User: The target is an Arc family DNA-binding protein from Phyllobacteriaceae.

Target sequence: MATPKQTDPQFKLRLPSALKDRIDAAAIANNRSINAEIVATLEEKYPAPIAFDHEAFVEQWLMPIMDDAMTERHEALVRAADRAARKIHPNLGVWESAAGKRLALNFGVRDQSLVAPEVRNLLQGIIMMVPPARRGK

Starting minibinder sequence: LWYLVPPSKDNPGNFSFYDLNGNYETYEEVKKDALEFGKEYGFDVDEALEEWKKMSKEERKELAKRVQKRIEKLKKKQ

Predicted complex (target, then binder):
Amino acid sequence: MATPKQTDPQFKLRLPSALKDRIDAAAIANNRSINAEIVATLEEKYPAPIAFDHEAFVEQWLMPIMDDAMTERHEALVRAADRAARKIHPNLGVWESAAGKRLALNFGVRDQSLVAPEVRNLLQGIIMMVPPARRGK
Amino acid sequence: LWYLVPPSKDNPGNFSFYDLNGNYETYEEVKKDALEFGKEYGFDVDEALEEWKKMSKEERKELAKRVQKRIEKLKKKQ
């Protein structure tokens, strides 16, 4: 969570007095300035994209699962990838599902209500690594 | 050999990698399902079918057994 700096851009903001009172109370409860309270709230709404190495994640965590011939290690590989995904973002996961006679390896957000802009950006970066002939529509 | 299915209306927050290897006994069976899958998602499955044909009969049976075991375990978790 970023703390405002004196060199950051400034602008004037007019607030309804009742709203300002509620922000003041929240800032006190959170032990920070009203400016820090507002910035933190805006960062929740408009988070920065998650920076991580898409290629390294795919090669380190997903490829070992996809290369495994359903050995006894398979479940452990999936669990390790899932733990790694959660360290990048708590809403991310890796899991397998049954698809008729086949398995699917899933990466993303299990609970669709938890999809957030920064997670969507991260998933897009990984999708673009897959050759077009291997991407469905 | 894996194919990416991107996010869709039904799965907006994730993507899936599908392997054509599965609990299949015959080439006709795997070919039918693979062609249907490729048509649904708009990709060419020929390379995956050629890779499937390279497996020995023993390899196919062992893989099919392991896939089926994994599927059954996943169904019990749901």
């Amino acid at each position: 969570m970023a703390t405002p700096k004196q060199t950051d851009p400034q602008f004037k903001l007019r607030l309804p007095s009742a709203l300002k009172d509620r922000i003041d109370a929240a800032a006190i409860a959170n032990n920070r300035s009203i400016n820090a309270e507002i910035v933190a709230t805006l960062e929740e709404k408009y988070p920065a994209p998650i920076a991580f190495d898409h290629e390294a994640f795919v090669e380190q965590w997903l490829m070992p699962i996809m290369d495994d011939a359903m050995t006894e290690r398979h479940e452990a590989l999936v669990r390790a990838a899932d733990r790694a995904a959660r360290k990048i973002h708590p809403n991310l996961g890796v899991w397998e599902s049954a698809a008729g006679k086949r398995l699917a390896l899933n990466f993303g957000v299990r609970d669709q209500s938890l999809v957030a802009p920064e997670v969507r950006n991260l998933l897009q970066g990984i999708i673009m690594m897959v050759p077009p002939a291997r991407r469905g529509k | 050999l894996w194919y990416l299915v991107p996010p869709s209306k039904d799965n907006p927050g994730n993507f899936s990698f599908y392997d054509l290897n599965g609990n299949y006994e015959t080439y006709e069976e795997v070919k039918k399902d693979a062609l249907e899958f490729g048509k649904e998602y708009g990709f060419d499955v020929d390379e995956a079918l050629e890779e499937w044909k390279k497996m020995s009969k023993e390899e196919r049976k062992e893989l099919a057994k392991r896939v089926q075991k994994r599927i059954e375990k996943l169904k019990k978790k749901q």

Reply: The structures, and every verdict on whether binding rises, falls or holds, are computed rather than measured.

User: What's the likely effect of p.Asp19Leu in the binder?

Reply: A predicted gain in binding, so this variant becomes the incumbent. Asp19, in the binder's second strand, only grazes target Arg102 and Leu103, whereas Leu19 forms a backbone hydrogen bond with target Leu103. Leucine favors strands more than aspartate does, so it may help the two backbones pair.

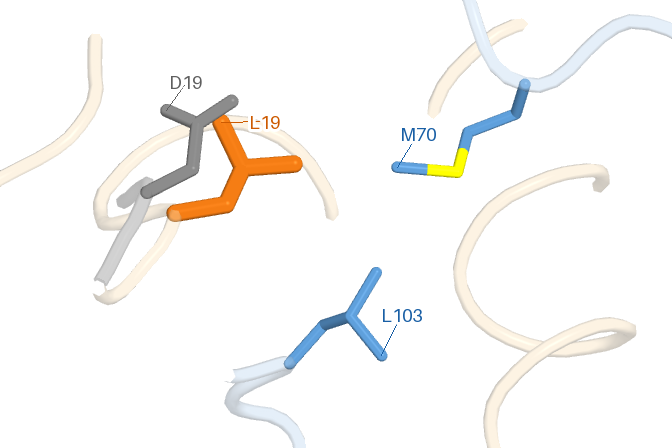
Position 19 in p.Asp19Leu, with the old side chain gray, the new one orange, and target Met70 and Leu103 blue. Throughout, dashed lines are the polar contacts of just the one model drawn; only those that persist from model to model count as bonds in the text.

User: How does p.Lys75Ser affect recognition of the target?

Reply: Recognition is predicted to suffer, and the incumbent stays. Lys75, in the binder's third helix, just brushes target Gly100, and serine makes no lasting contact. So faint a contact explains little; serine's weaker preference for helices may matter more.

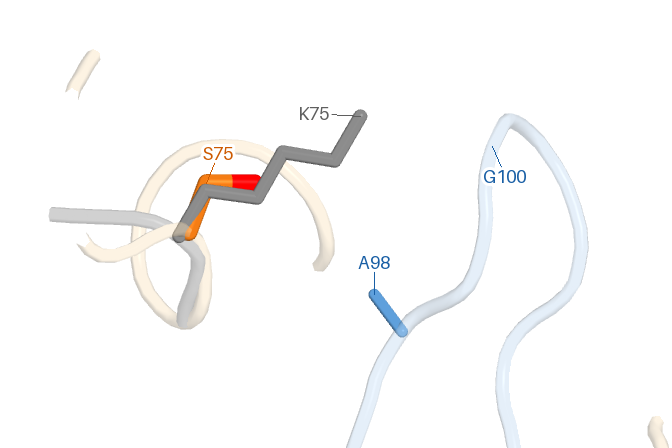
The p.Lys75Ser site beside target Ala98 and Gly100.

User: Could p.Phe17Val boost binding?

Reply: No, the prediction is weaker binding, so Phe17 stays. In the binder's second strand, its ring rests against target Met66 and Val130. Valine keeps the Met66 contact and the backbone bond to target Leu105 but no longer reaches Val130, suggesting that it underfills this hydrophobic space.

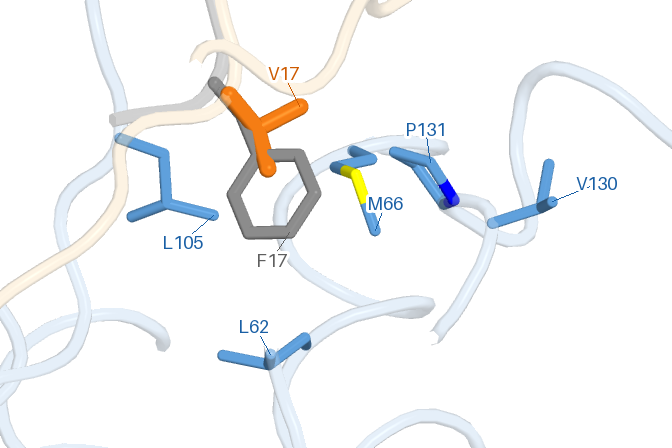
The p.Phe17Val site among target Leu62, Met66, Leu105 and Val130.

User: What should I expect from p.Pro12Leu?

Reply: A predicted loss, so it is dropped. Pro12 sits in a binder loop against target Gln112, which leucine scarcely reaches. Neighboring binder Gly13 also loses its backbone bond to target Val109. Proline's rigid ring probably shapes the approach to the second strand.

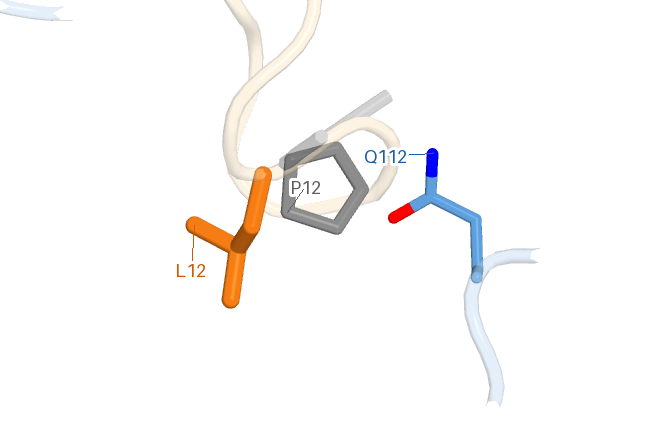
The p.Pro12Leu site next to target Gln112.

User: Can you help me understand what p.Arg66Lys does to recognition?

Reply: Predicted recognition improves, making this the new incumbent. Arg66, in the binder's third helix, lies against target Met70 and hydrogen-bonds to the backbone of target Ala69. Lysine keeps only the Met70 contact. The contacts don't account for the gain, but the hydrogen bond appears dispensable.

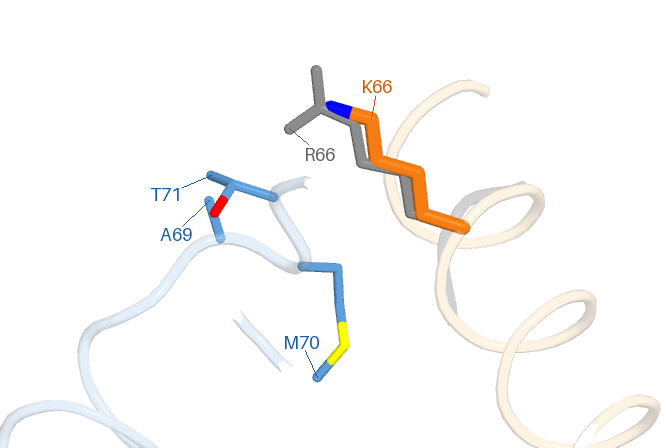
The p.Arg66Lys site near target Ala69, Met70 and Thr71.

User: Could p.Asn23Trp/p.Ile71Tyr strengthen binding?

Reply: No, computed binding falls, and neither mutation is kept. In a binder loop, Trp23 leans on target Lys101 and Arg102 but lacks asparagine's hydrogen bonds with Lys101. In the third helix, Tyr71 keeps target Ala98, touches Arg102 and bonds to the Gly100 backbone, but gives up isoleucine's contacts with Lys101 and Leu103. Both larger rings may fit this turn of the target poorly, though their effects can't be separated.

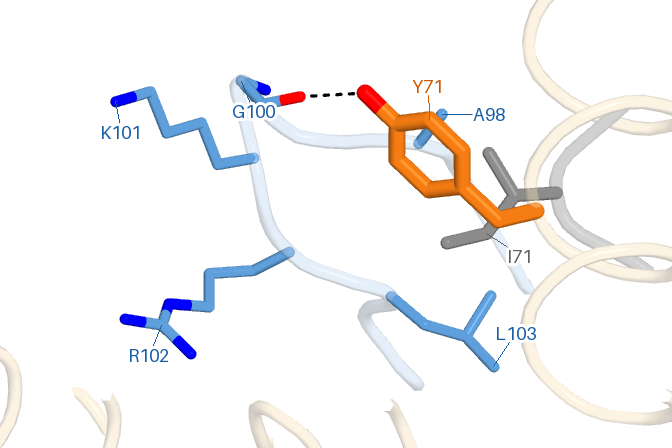
The p.Ile71Tyr site with target Ala98, Gly100, Lys101, Arg102 and Leu103.

User: What's the likely effect of p.Asn14Asp/p.Phe17Tyr?

Reply: A large predicted loss, so the incumbent holds. Both lie in the binder's second strand. Asp14 stays against target Trp95 and adds a hydrogen bond to the Val109 backbone. Tyr17 keeps target Met66 but trades Val130 for packing against Leu62 and Leu105. A charge beside tryptophan or a hydroxyl among hydrophobic residues could be costly, and either mutation might be responsible.

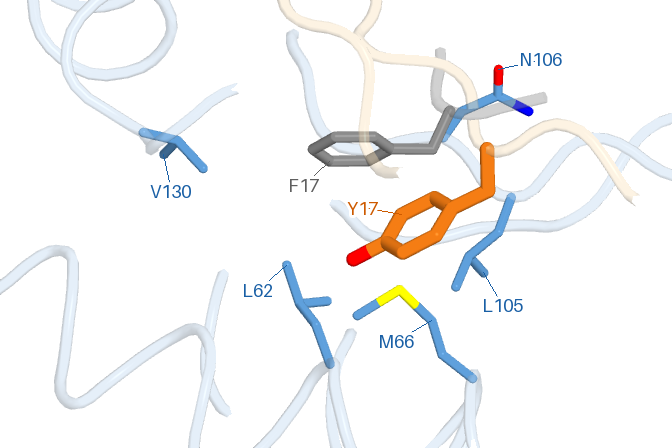
The p.Phe17Tyr site among target Leu62, Met66, Leu105 and Val130.

User: How well does the binder recognize the target with p.Tyr18Glu?

Reply: Less well, by prediction, so Tyr18 remains. This second-strand residue lies against target Arg102 and Ala104. Glutamate keeps Ala104 and forms a salt bridge with Arg102, but that apparently can't replace a broad aromatic face against the arginine.

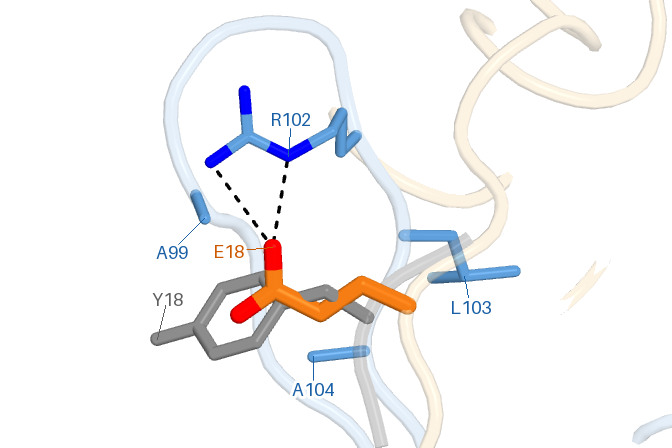
The p.Tyr18Glu site facing target Arg102 and Ala104.

User: Could p.Tyr18Arg raise affinity?

Reply: No, predicted affinity drops sharply, and the variant is discarded. Arginine loses tyrosine's packing against target Arg102 and Ala104 and brings a positive charge close to Arg102. Repulsion on top of lost packing would explain why it fares worse than glutamate.

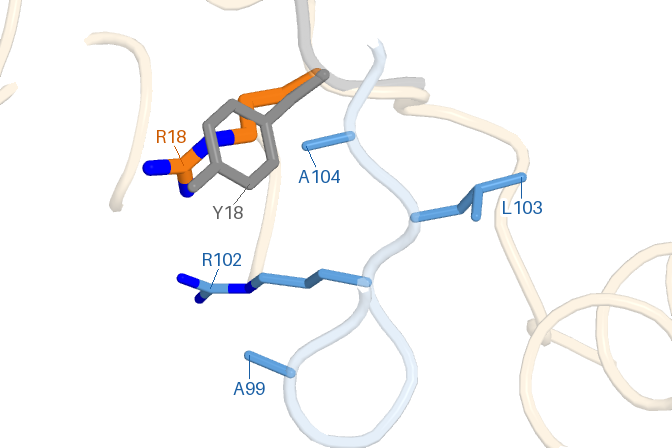
The p.Tyr18Arg site facing target Arg102 and Ala104.

User: What is p.Lys66Ile likely to do?

Reply: It brings a large predicted loss, so the binder keeps Lys66. Both side chains touch target Met70, leaving the contacts uninformative. Since arginine and lysine both outperform isoleucine, this helical position may prefer a long, flexible, charged side chain to one branched near the backbone.

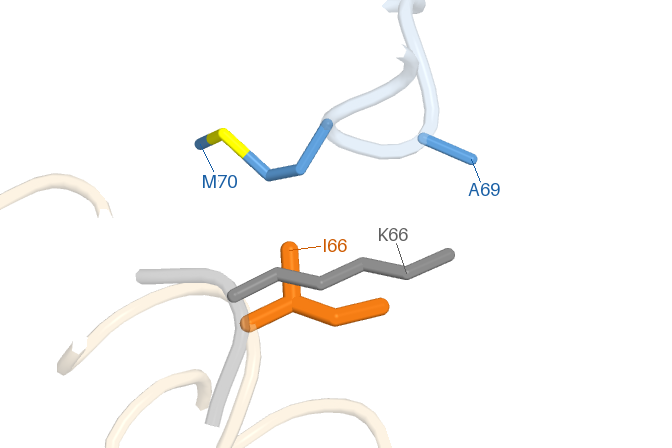
The p.Lys66Ile site beside target Ala69 and Met70.

User: I wonder how p.Phe43Met affects recognition.

Reply: Modelled recognition suffers, and the incumbent is unchanged. Phe43, in the loop after the binder's first helix, lies against Arg135 and Gly136 in the target's tail. Methionine touches the same residues, so the cause is unclear, though a flat, rigid ring may support that stretch better.

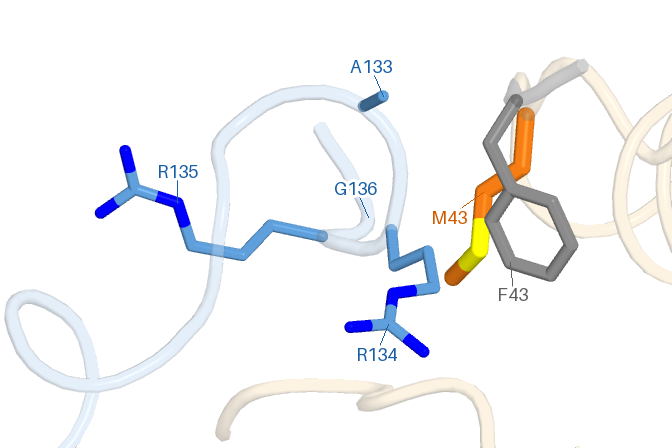
The p.Phe43Met site along target Ala133 to Gly136.

User: Could p.Asn14Ile/p.Phe15Ile boost binding?

Reply: Yes, binding is predicted to rise, and this variant becomes the incumbent. In the binder's second strand, Ile14 keeps target Trp95 and adds Gln112. Ile15 preserves phenylalanine's backbone bond to target Phe107 and its packing against Phe107, Leu123, Ile126 and Ile127. Isoleucine suits both strands and hydrophobic surfaces, which may explain the gain, but the credit belongs to the pair.

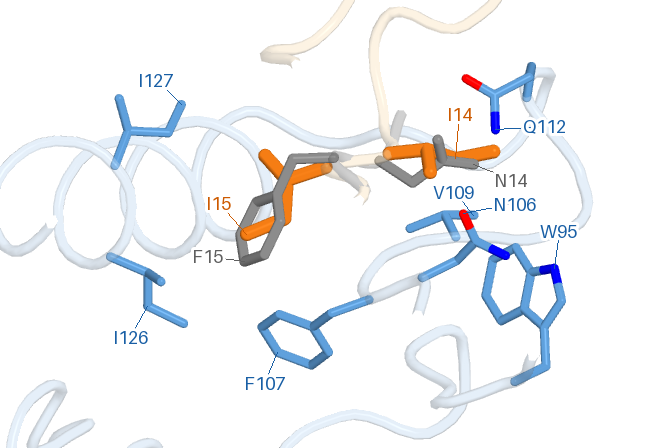
The p.Asn14Ile/p.Phe15Ile sites with target Trp95, Phe107, Gln112, Ile126 and Ile127.

User: What's the likely effect of p.Phe43His?

Reply: A large predicted loss, so Phe43 stays. In the incumbent it spans target Arg134, Arg135 and Gly136, while histidine holds no stable contact. Binder Leu1, Tyr3 and Leu4 also lose interactions with target Arg134. A smaller, polar ring seems to loosen the hold on the tail more than hydrophobic methionine does.

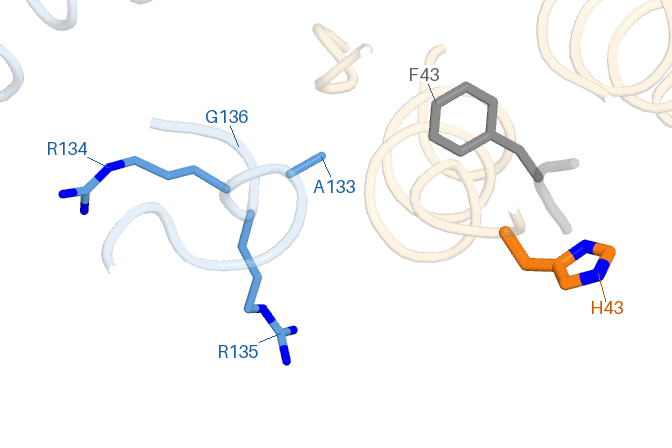
The p.Phe43His site along target Ala133 to Gly136.

User: What happens to recognition with p.Phe37Asp?

Reply: It is predicted to suffer badly, and the mutation is dropped. Phe37, in the binder's first helix, rests against target Arg102, and aspartate substitutes a salt bridge. As at binder position 18, an acid seems a poor replacement for a ring beside this arginine. Aspartate may also destabilize the helix.

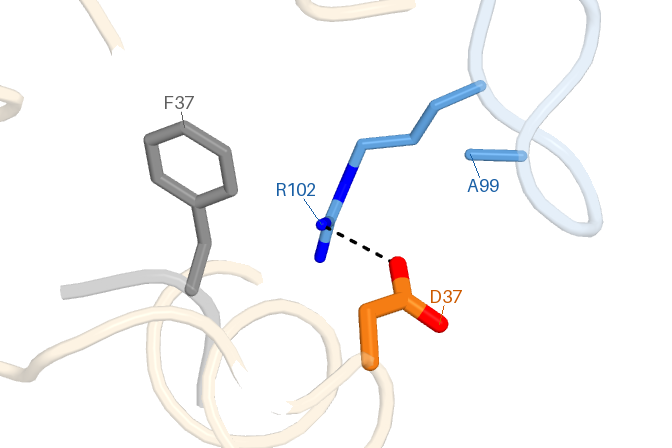
The p.Phe37Asp site near target Ala99 and Arg102, with the old binder superposed on the new pose.

User: Could p.Tyr41Asn improve binding?

Reply: No, predicted binding stays about level, so the incumbent is retained. Tyrosine and asparagine at this position in the binder's first helix make the same backbone hydrogen bond to target Lys137. That bond needs no particular side chain, which probably explains the tolerance.

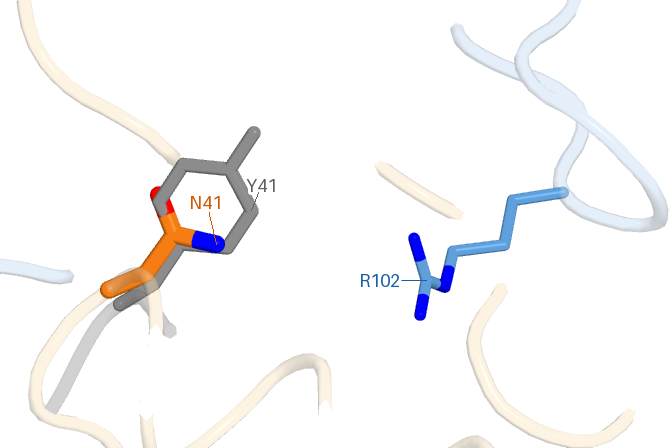
The p.Tyr41Asn site, shown with target Arg102.

User: What should I expect from p.Leu19Met/p.Tyr24Trp?

Reply: A predicted loss, so neither is carried forward. Met19 keeps the binder strand's backbone bond to target Leu103, and Trp24, in the following loop, rests on target Lys101 as tyrosine does. The backbone of binder Asn23 loses a hydrogen bond to Lys101, hinting at a disturbed loop, but neither mutation can be singled out.

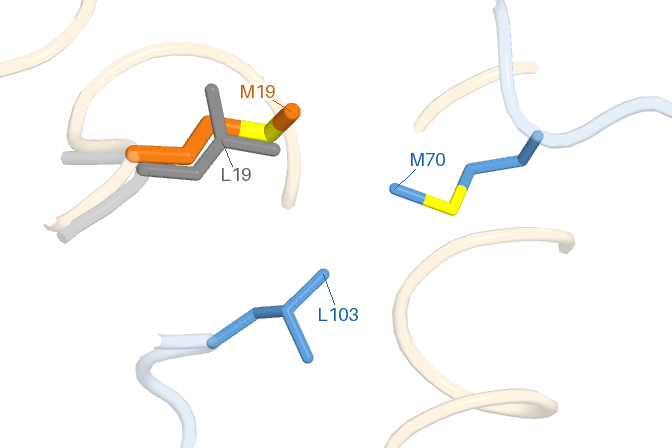
The p.Leu19Met site near target Met70 and Leu103.

User: And how does p.Leu1Phe/p.Arg70Glu affect recognition?

Reply: Predicted recognition falls steeply, and the incumbent stands. At the binder's N-terminus, Phe1 keeps target Arg134 and adds Arg135, while binder Phe43 loses both. In the third helix, Glu70 still touches target Leu103 but forfeits arginine's salt bridges to Glu75 and Glu96, and puts a negative charge near Glu96. That reversal is a plausible cause, though it isn't tested alone.

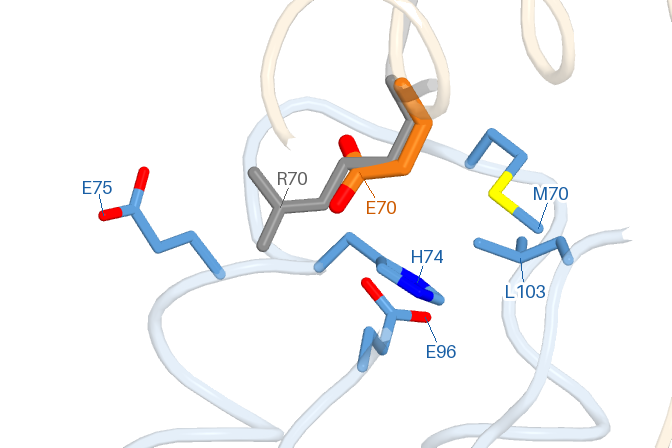
The p.Arg70Glu site among target Glu75, Glu96 and Leu103.

User: Which design comes out best overall?

Reply: The one carrying p.Asn14Ile/p.Phe15Ile/p.Asp19Leu/p.Arg66Lys. It is predicted to bind far better than the starting design, with a confidently modelled interface.

Its sequence is: LWYLVPPSKDNPGIISFYLLNGNYETYEEVKKDALEFGKEYGFDVDEALEEWKKMSKEERKELAKKVQKRIEKLKKKQ

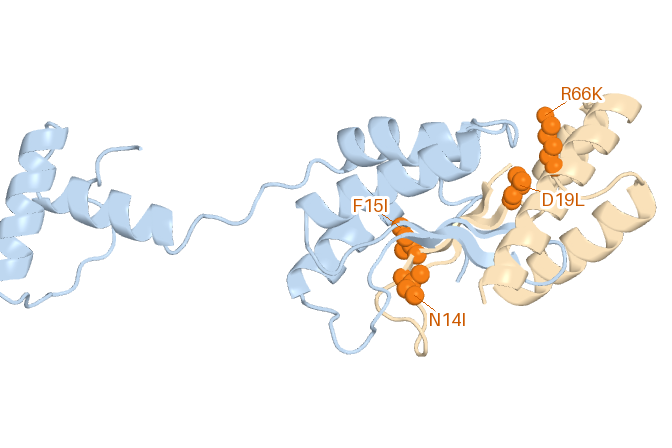
The final complex, with the target pale blue, the binder pale orange and the side chains that differ from the start as orange spheres.

User: So what does this target want from a binder?

Reply: The predictions favor a binder strand that pairs with target Leu103, Leu105 and Phe107 and carries hydrophobic, strand-friendly side chains: isoleucines together at 14 and 15, phenylalanine at 17 to reach target Met66 and Val130, and leucine at 19. Binder Pro12 appears to set up that strand.

They also favor the binder's aromatic rings against target arginines: Tyr18 and Phe37 at Arg102, and Phe43 at Arg134 and Arg135, beside the stretch of tail held by binder Leu4. On the third helix they prefer lysine at 66, against target Met70, and at 75, with Arg70, Lys73 and Lys77 facing the acidic patch of target Glu75 and Glu96. Binder position 41 bonds through its backbone and accepts tyrosine or asparagine.

The predictions argue against trading those rings for salt bridges, shrinking the side chain at binder position 17, and placing isoleucine at 66 or histidine at 43. They also disfavor like charges near target Arg102 and, less certainly, Glu96.